The target was YceD, the large ribosomal RNA subunit accumulation protein, from a Gammaproteobacteria bacterium. The site on it spanned helices, strands and loops, mixing hydrophobic side chains with a cluster of acidic ones.

Target sequence: MTARRIGSVEIEDLVARQAQLDFCFPVASLSRLASLAAAADVPATVPLGELHARLAFQPGAEGYPQLHLIVGGSVVVACQRCLQALVWPVDIDLYLTMVRTDGETEALADPFDTLLVSDGLVPDTVVEDEVLAALPLAPRHAEGQRCEAPAGWDAKGLSVSGEREAGEPTRRPLAGLAALLGPKDQQGND

Starting minibinder, 65 residues: MSELMRELARASEEFRRYYRENGPEPTKEFRKEKVKRRFKDPSDRYVALRVFSRLLKELKEEEAQ

In silico complex, binder last:
């Protein structure tokens, strides 16, 4: 069921029938999502979760067919405060305009929600991409769930009191996402 | 963490600054140019565009309050 390419001719047929396809993807089978847990030293015994996806093919506005994508389930990531496992809920419900060329993308008034299907689509890839795009860049346990930052996080004596998710002192670069920014990324935007 | 997530974090900071300085309409075009320059892999480009769409929407909502 997974890893199969749905060709553009098959997509046309699915749209004409307004078909729905349902998938279940173990997160372990989605390499980029699975790697998020590996970066956090999550024990191998911790289940990485499953994603359940529905791909509904339908006619869309402006004459372009549309994919209705619904994804539920969870993924495991590293909490960027305590570096422990964090189960992040996935709740995706969105529409993508299916285009066959980059020119069609450029012709749309708002090209943000498009999917290029000239070479068809692979459901695992579409689902994985959208889940990656939906994740927060610095996920953390909810405020009501206590977690303790590594010693470097409180170098300035900050606590989480009076501060929601920022709790951001001068960051130690060893936090998962911060380490990925590299040592020279000091708010170059500023 | 993956190279993609690191690049997304860095690019997101630049995107926020650009929006603050230029507003939403020039930022839409900036997004396209940025993605093409920073991300070579088509899936990575797709993810980056989706992240920036979300970020642009968030920034517009914050401004409207």
């Amino acid at each position: 069921m997974t890893a199969r390419r749905i060709g553009s001719v098959e997509i046309e047929d699915l749209v004409a029938r307004q078909a729905q396809l349902d998938f279940c993807f173990p997160v372990a089978s989605l390499s980029r999502l699975a790697s998020l847990a590996a970066a956090a030293d999550v024990p191998a015994t911790v289940p990485l979760g499953e994603l359940h996806a529905r791909l509904a093919f339908q006619p869309g506005a402006e004459g372009y067919p549309q994919l209705h994508l619904i994804v539920g389930g969870s993924v495991v990531v590293a909490c960027q405060r305590c570096l422990q496992a964090l189960v992040w809920p996935v709740d995706i419900d969105l529409y993508l305009t299916m285009v066959r060329t980059d020119g069609e993308t450029e012709a749309l008034a708002d090209p943000f929600d498009t999917l290029l299907v000239s070479d068809g689509l692979v459901p695992d890839t579409v689902v994985e991409d959208e889940v990656l795009a939906a994740l927060p860049l610095a996920p953390r346990h909810a405020e009501g769930q206590r977690c303790e930052a590594p010693a470097g996080w409180d170098a300035k004596g900050l606590s989480v009191s009076g501060e929601r998710e920022a709790g951001e002192p001068t960051r130690r670069p060893l936090a998962g996402l911060a380490a990925l920014l590299g040592p020279k990324d000091q708010q170059g935007n500023d | 963490m993956s190279e993609l997530m690191r690049e997304l974090a860095r690019a997101s900071e630049e995107f926020r600054r650009y929006y603050r300085e230029n507003g939403p309409e020039p930022t839409k075009e900036f997004r396209k140019e940025k993605v093409k320059r920073r991300f070579k892999d088509p899936s990575d480009r797709y993810v980056a565009l989706r992240v920036f769409s979300r970020l642009l929407k968030e920034l517009k909502e914050e401004e409207a309050q």

The binder approached mainly through its third helix, where Tyr46 and Val47 lay against the target helix carrying Asp129, and Arg50 formed salt bridges with target Asp113 and Glu130. Binder Arg31, Ser53 and Leu56 gathered around Phe112, on a target loop.

Each mutant was compared with the baseline, meaning the best design up to that point. Every structure here, and every gain, loss or neutral effect, was estimated by computation rather than measured.

The first mutant combined Arg10Leu with Val47Tyr and ranked far lower than the starting design. No reliable pose emerged, leaving no new contacts to inspect. Binder Arg10 had made no consistent contact, whereas Val47 had nestled against target Asp129, Leu132 and Ala133. A tyrosine ring may have been too large for that space, although the two mutations were not tested separately.

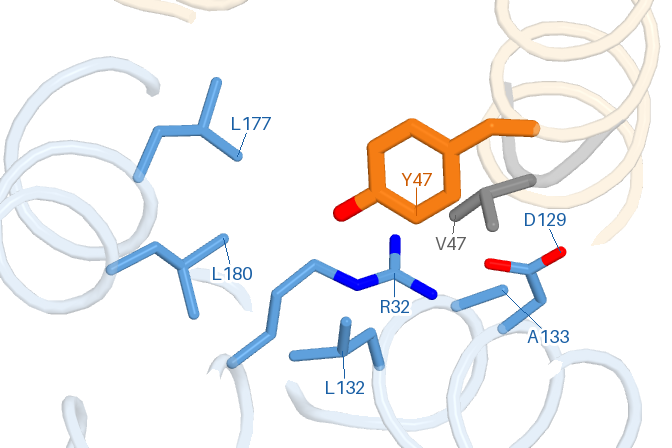
Val47Tyr, with the old side chain in gray, the new one in orange and target residues, including Asp129, Leu132 and Ala133, in blue. These views use one predicted model apiece and draw its polar contacts as dashes; the text counts only contacts that most of the models share.

Lys28Arg, in the second helix, was predicted to be neutral. It kept the positive charge, and neither side chain held a lasting contact with the target. The binder shifted and brought its Leu8 against target Leu137, with no evident benefit.

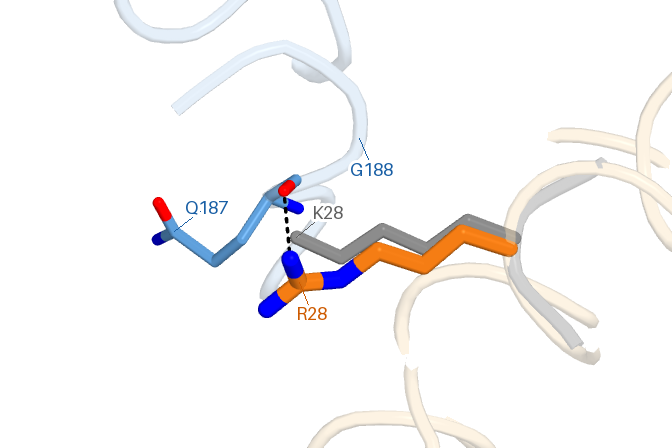
Lys28Arg with target Gln187 and Gly188, the old binder overlaid on the new pose.

With Arg31Leu, also in the second helix, the design ranked level with the baseline. The arginine had rested on target Phe112, while the leucine found no regular partner. As the pose moved, binder Leu8 again met target Leu137, which may have offset the loss.

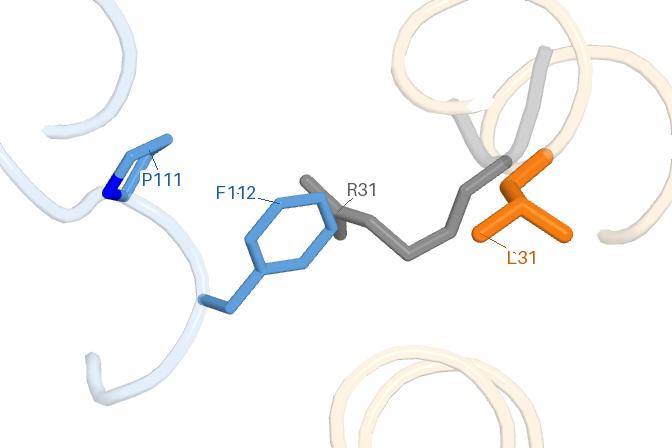
Arg31Leu with target Pro111 and Phe112.

The Ser12Gln mutant was predicted to bind about as well as the baseline. This first-helix serine had only grazed target Leu137, and the longer glutamine lay against it in a shifted pose. Adding that contact through a flexible, polar side chain apparently counted for little.

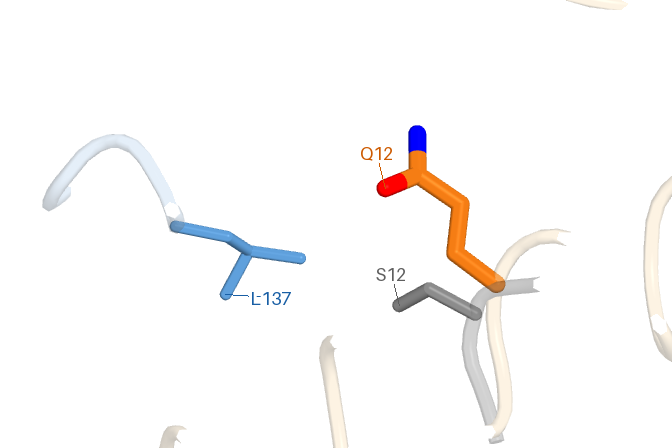
Ser12Gln with target Leu137.

Arg54Asn, in the third helix, left the ranking essentially unchanged. The arginine had donated hydrogen bonds to the backbone of target Ala133 and Ala134, and the shorter asparagine made no stable contact. The pose moved, and binder Arg50 lost its hydrogen bond to the backbone of target Phe112. The contacts did not explain why these losses were tolerated.

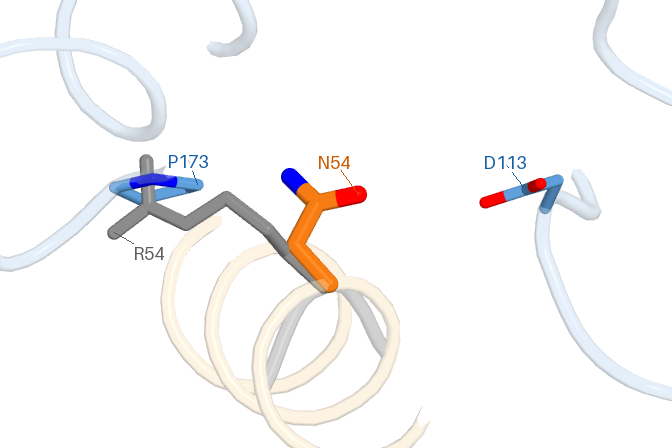
Arg54Asn with target Asp113 and Pro173, the old binder overlaid on the new pose.

The Arg17Gln mutant was expected to be neither a stronger nor a weaker binder. Although the pose shifted, this first-helix position had no persistent contact before or after, so its charge probably mattered little to the interface.

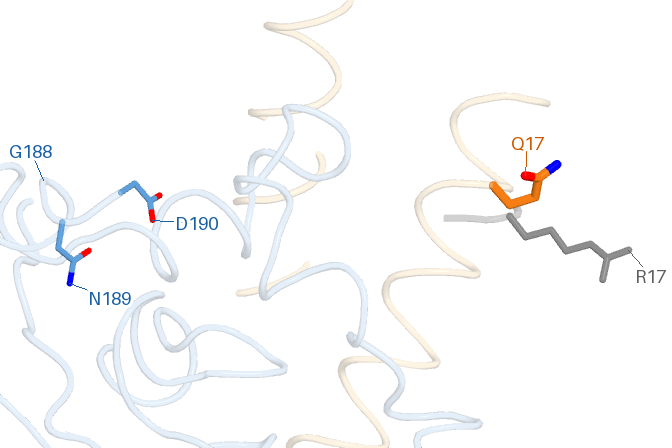
Arg17Gln with target Gly188, Asn189 and Asp190.

Arg10Phe was predicted to be neutral, and the starting design remained the baseline. Like the arginine, the phenylalanine never settled on the target, though a change in pose put binder Leu8 against target Leu137. Since position 10 accepted a large hydrophobic residue, Val47Tyr looked the likelier cause of the first mutant's fall.

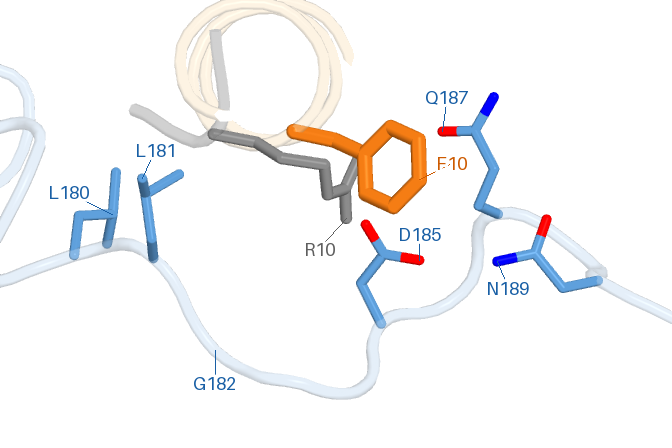
Arg10Phe with target residues including Leu180, Leu181 and Asp185.

Met1Lys and Tyr46Gln were made together, and the mutant was predicted to bind more tightly. At the binder's N terminus, methionine had brushed target Leu36, Ala39 and Gln80, while lysine only brushed Asp190. In the third helix, Tyr46 had lain against target Leu115, Asp129 and Glu130, hydrogen-bonding to the glutamate. Gln46 stayed against Leu115 and Asp129 but bonded to the backbone of target Thr114 instead.

The binder also repositioned. Its Lys28 reached target Pro111, its Arg50 reached Leu96, and its Lys36 paired with Asp102, while its Lys32 gave up a salt bridge with Glu106. A slim amide is a natural partner for a strand's exposed backbone and may have allowed this seating, but neither mutation was isolated. Both were carried into the new baseline.

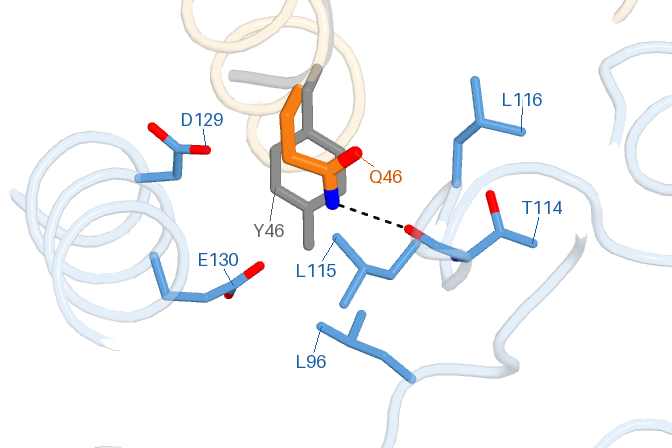
Tyr46Gln with target residues including Thr114, Leu115, Asp129 and Glu130.

Leu49Ile, in the third helix, was predicted to be beneficial and joined the baseline. Both side chains sat against target Phe112, so the identity of the partner did not account for the gain. Isoleucine branches closer to the backbone than leucine, and that shape may have fitted the aromatic ring more snugly.

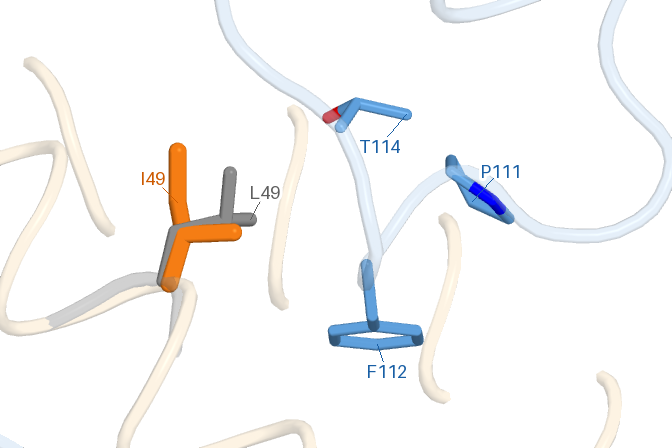
Leu49Ile with target Pro111, Phe112 and Thr114.

A mutant carrying Leu8Arg and Arg31Tyr ranked lower than this baseline. Binder Leu8 had only skimmed target Leu137, whereas Arg8 leaned on Ala133 and Leu137 and hydrogen-bonded to the backbone of Leu132 and Leu135. By now, binder Arg31 had hydrogen bonds to target Thr114 and the backbone of Pro111. Tyr31 touched Thr105, Glu106, Pro111 and Phe112 but made neither bond.

The pose shifted and salt bridges were rearranged, with binder Asp44 losing target Arg32. The lost polar contacts may have outweighed the new ones, though either mutation could have been responsible.

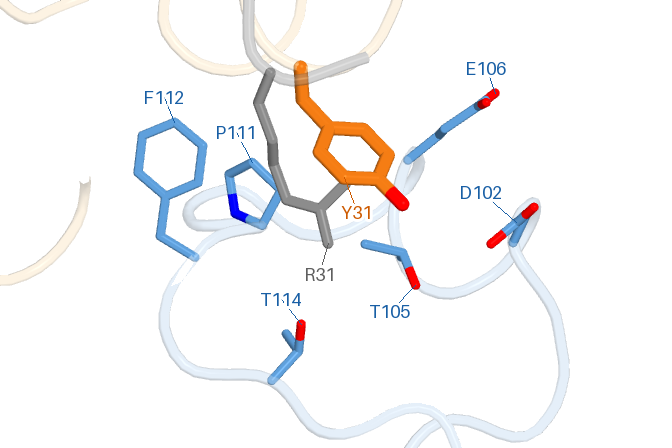
Arg31Tyr with target residues including Thr105, Glu106, Pro111 and Phe112.

Pairing Gln46Arg with Val47Lys gave a mutant expected to be a much weaker binder. Arg46 kept the hydrogen bond to the backbone of target Thr114 and added a salt bridge with Glu130, but no longer lay against Leu115 and Asp129. Lys47 bonded to the backbone of target Leu132 and Leu135, retaining only Ala133 from the valine's packing. In the shifted pose, binder Phe15 left target Phe112, and binder Arg31 lost its bond to Pro111. Two long, charged side chains here may have pulled the binder out of register with that loop.

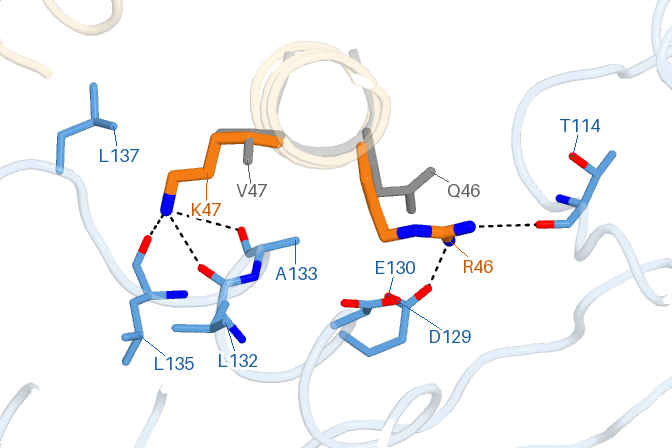
Gln46Arg and Val47Lys with target residues including Thr114, Glu130 and Leu132, the old binder overlaid on the new pose.

Arg31Ala together with Ser43Asp was predicted to be deleterious. Alanine still touched target Phe112 but could not supply the arginine's hydrogen bonds. In the third helix, Ser43 had made only glancing contacts, whereas Asp43 rested on target Thr125 and put a negative charge near Asp129. Binder Phe15 also lost target Phe112. Missing bonds, charge repulsion or both could explain the decline.

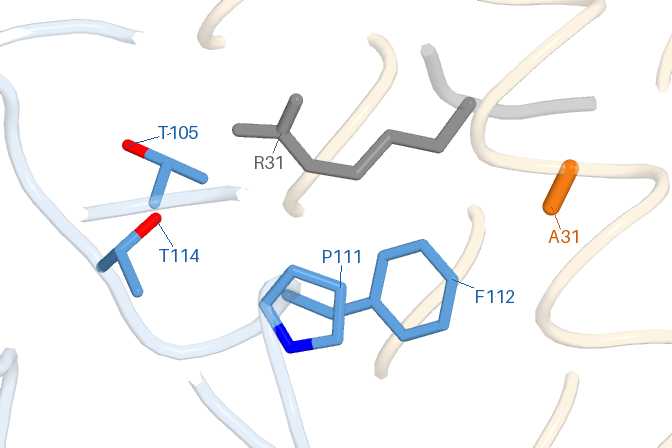
Arg31Ala with target Thr105, Pro111, Phe112 and Thr114.

The Lys32Tyr mutant was predicted to bind worse. This second-helix lysine had lain against target Glu106, and tyrosine added Thr105, Pro111 and a hydrogen bond to Asp102. However, binder Arg31 lost its hold on Pro111, binder Leu56 left Phe112, and binder Glu33 came close to the similarly charged Glu106. The ring seemed to gain its contacts at the expense of the surrounding interface.

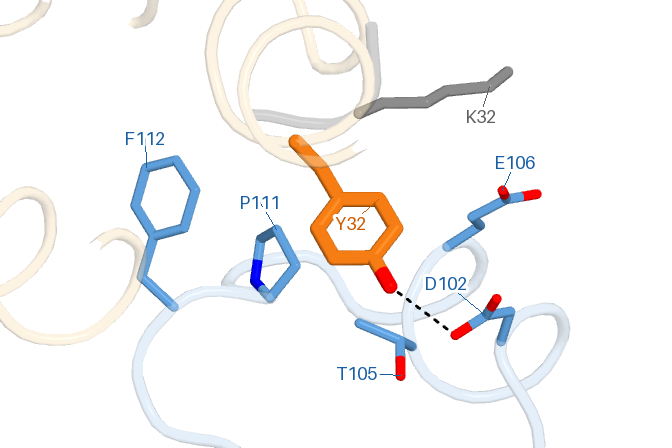
Lys32Tyr with target residues including Asp102, Glu106 and Pro111, the old binder overlaid on the new pose.

With Arg50Tyr, the design ranked far lower. Arg50 had been a hub on the third helix, lying against target Leu96, pairing with Asp113 and Glu130, and hydrogen-bonding to the backbone of Phe112. The mutant could not be placed on the target with confidence. A rigid, neutral ring presumably could not replace a positive group spanning two carboxylates.

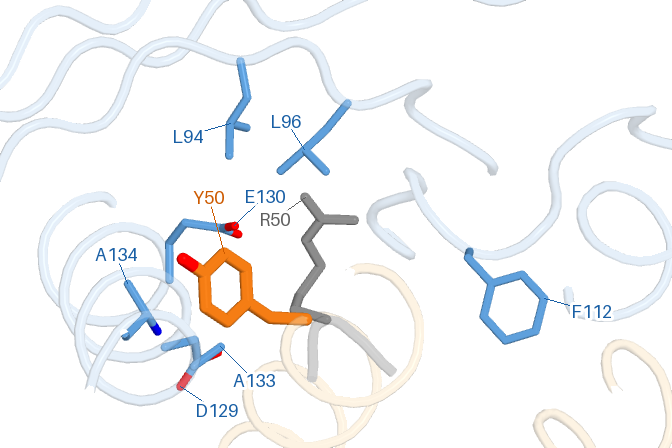
Arg50Tyr with target residues including Leu96, Phe112 and Glu130, the mutant overlaid on the earlier design's pose.

Gln46Arg on its own gave a mutant predicted to bind far more weakly. The arginine formed a salt bridge with target Asp129 but gave up the glutamine's backbone bond to Thr114 and its contact with Leu115. Binder Phe15 lost target Phe112, and binder Lys28 and Arg31 no longer rested on Pro111. This mutation was thus enough for a large drop without Val47Lys, suggesting that fit at position 46 mattered more than complementary charge.

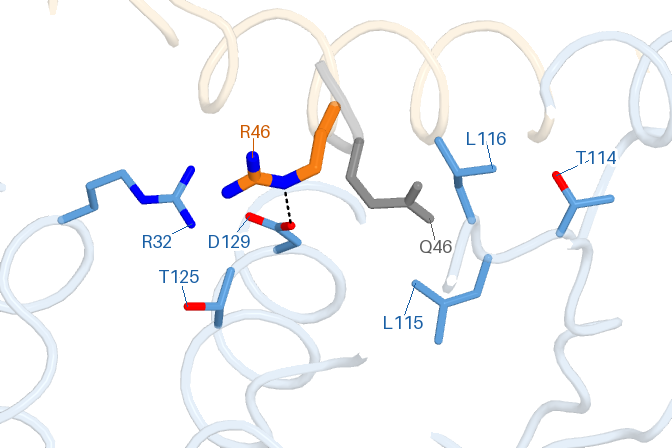
Gln46Arg with target residues including Thr114, Leu115 and Asp129.

The combination of Leu8Gly and Gln65Val was predicted to be strongly deleterious. The pose shifted, and binder position 8 traded a faint contact with target Leu137 for faint ones with Leu174, Leu177 and Leu181. Position 65, at the binder's C terminus, had no regular partner in either form. These contacts explained little. Glycine is a poor helix former and may have destabilized the first helix, but its effect was not isolated.

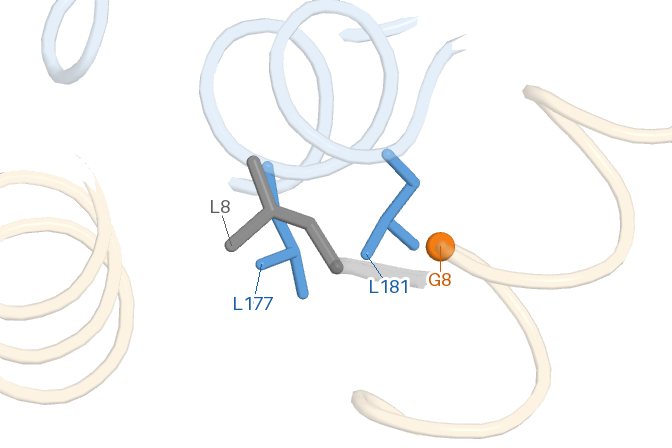
Leu8Gly with target Leu177 and Leu181, the old binder overlaid on the new pose.

The best design overall carried Met1Lys, Tyr46Gln and Leu49Ile. It ranked far higher than the start, and its interface was predicted with confidence.

Final sequence: KSELMRELARASEEFRRYYRENGPEPTKEFRKEKVKRRFKDPSDRQVAIRVFSRLLKELKEEEAQ

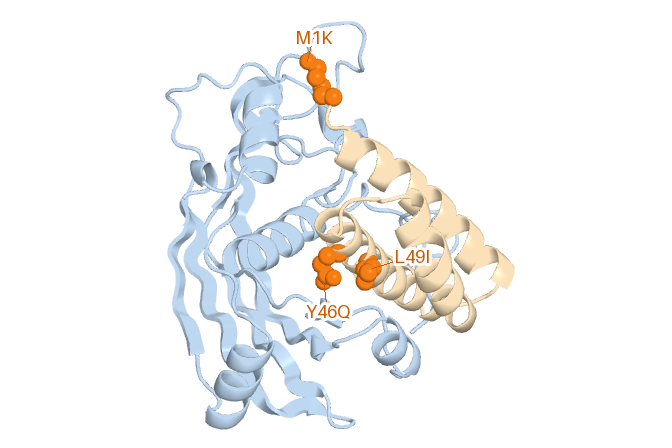
The whole final complex, with the target in pale blue, the binder in pale orange and the side chains changed by Met1Lys, Tyr46Gln and Leu49Ile as orange spheres.

For this target, the predictions favored an interface carried by the binder's third helix. Arginine at position 50 bridged target Asp113 and Glu130, supported by salt bridges from binder Arg54 and Lys57. Position 46 appeared to suit a neutral, medium-sized glutamine that could bond to the backbone of target Thr114, and position 47 a small hydrophobic valine, though it was only varied in double mutants. Target Phe112 was surrounded by binder Phe15, Ile49, Phe52, Ser53 and Leu56, with isoleucine preferred over leucine at 49. On the second helix, Arg31 was replaceable at first but seemed worth keeping once it hydrogen-bonded to target Pro111 and Thr114.

The predictions disfavored tyrosine at binder positions 32 and 50 and arginine at 46. Less certainly, they argued against large or charged residues at 47, an acid at 43 and glycine at 8. Even on this acidic surface, extra positive charge was no guarantee of improvement, and the favored designs preserved the fit around target Pro111 and Phe112.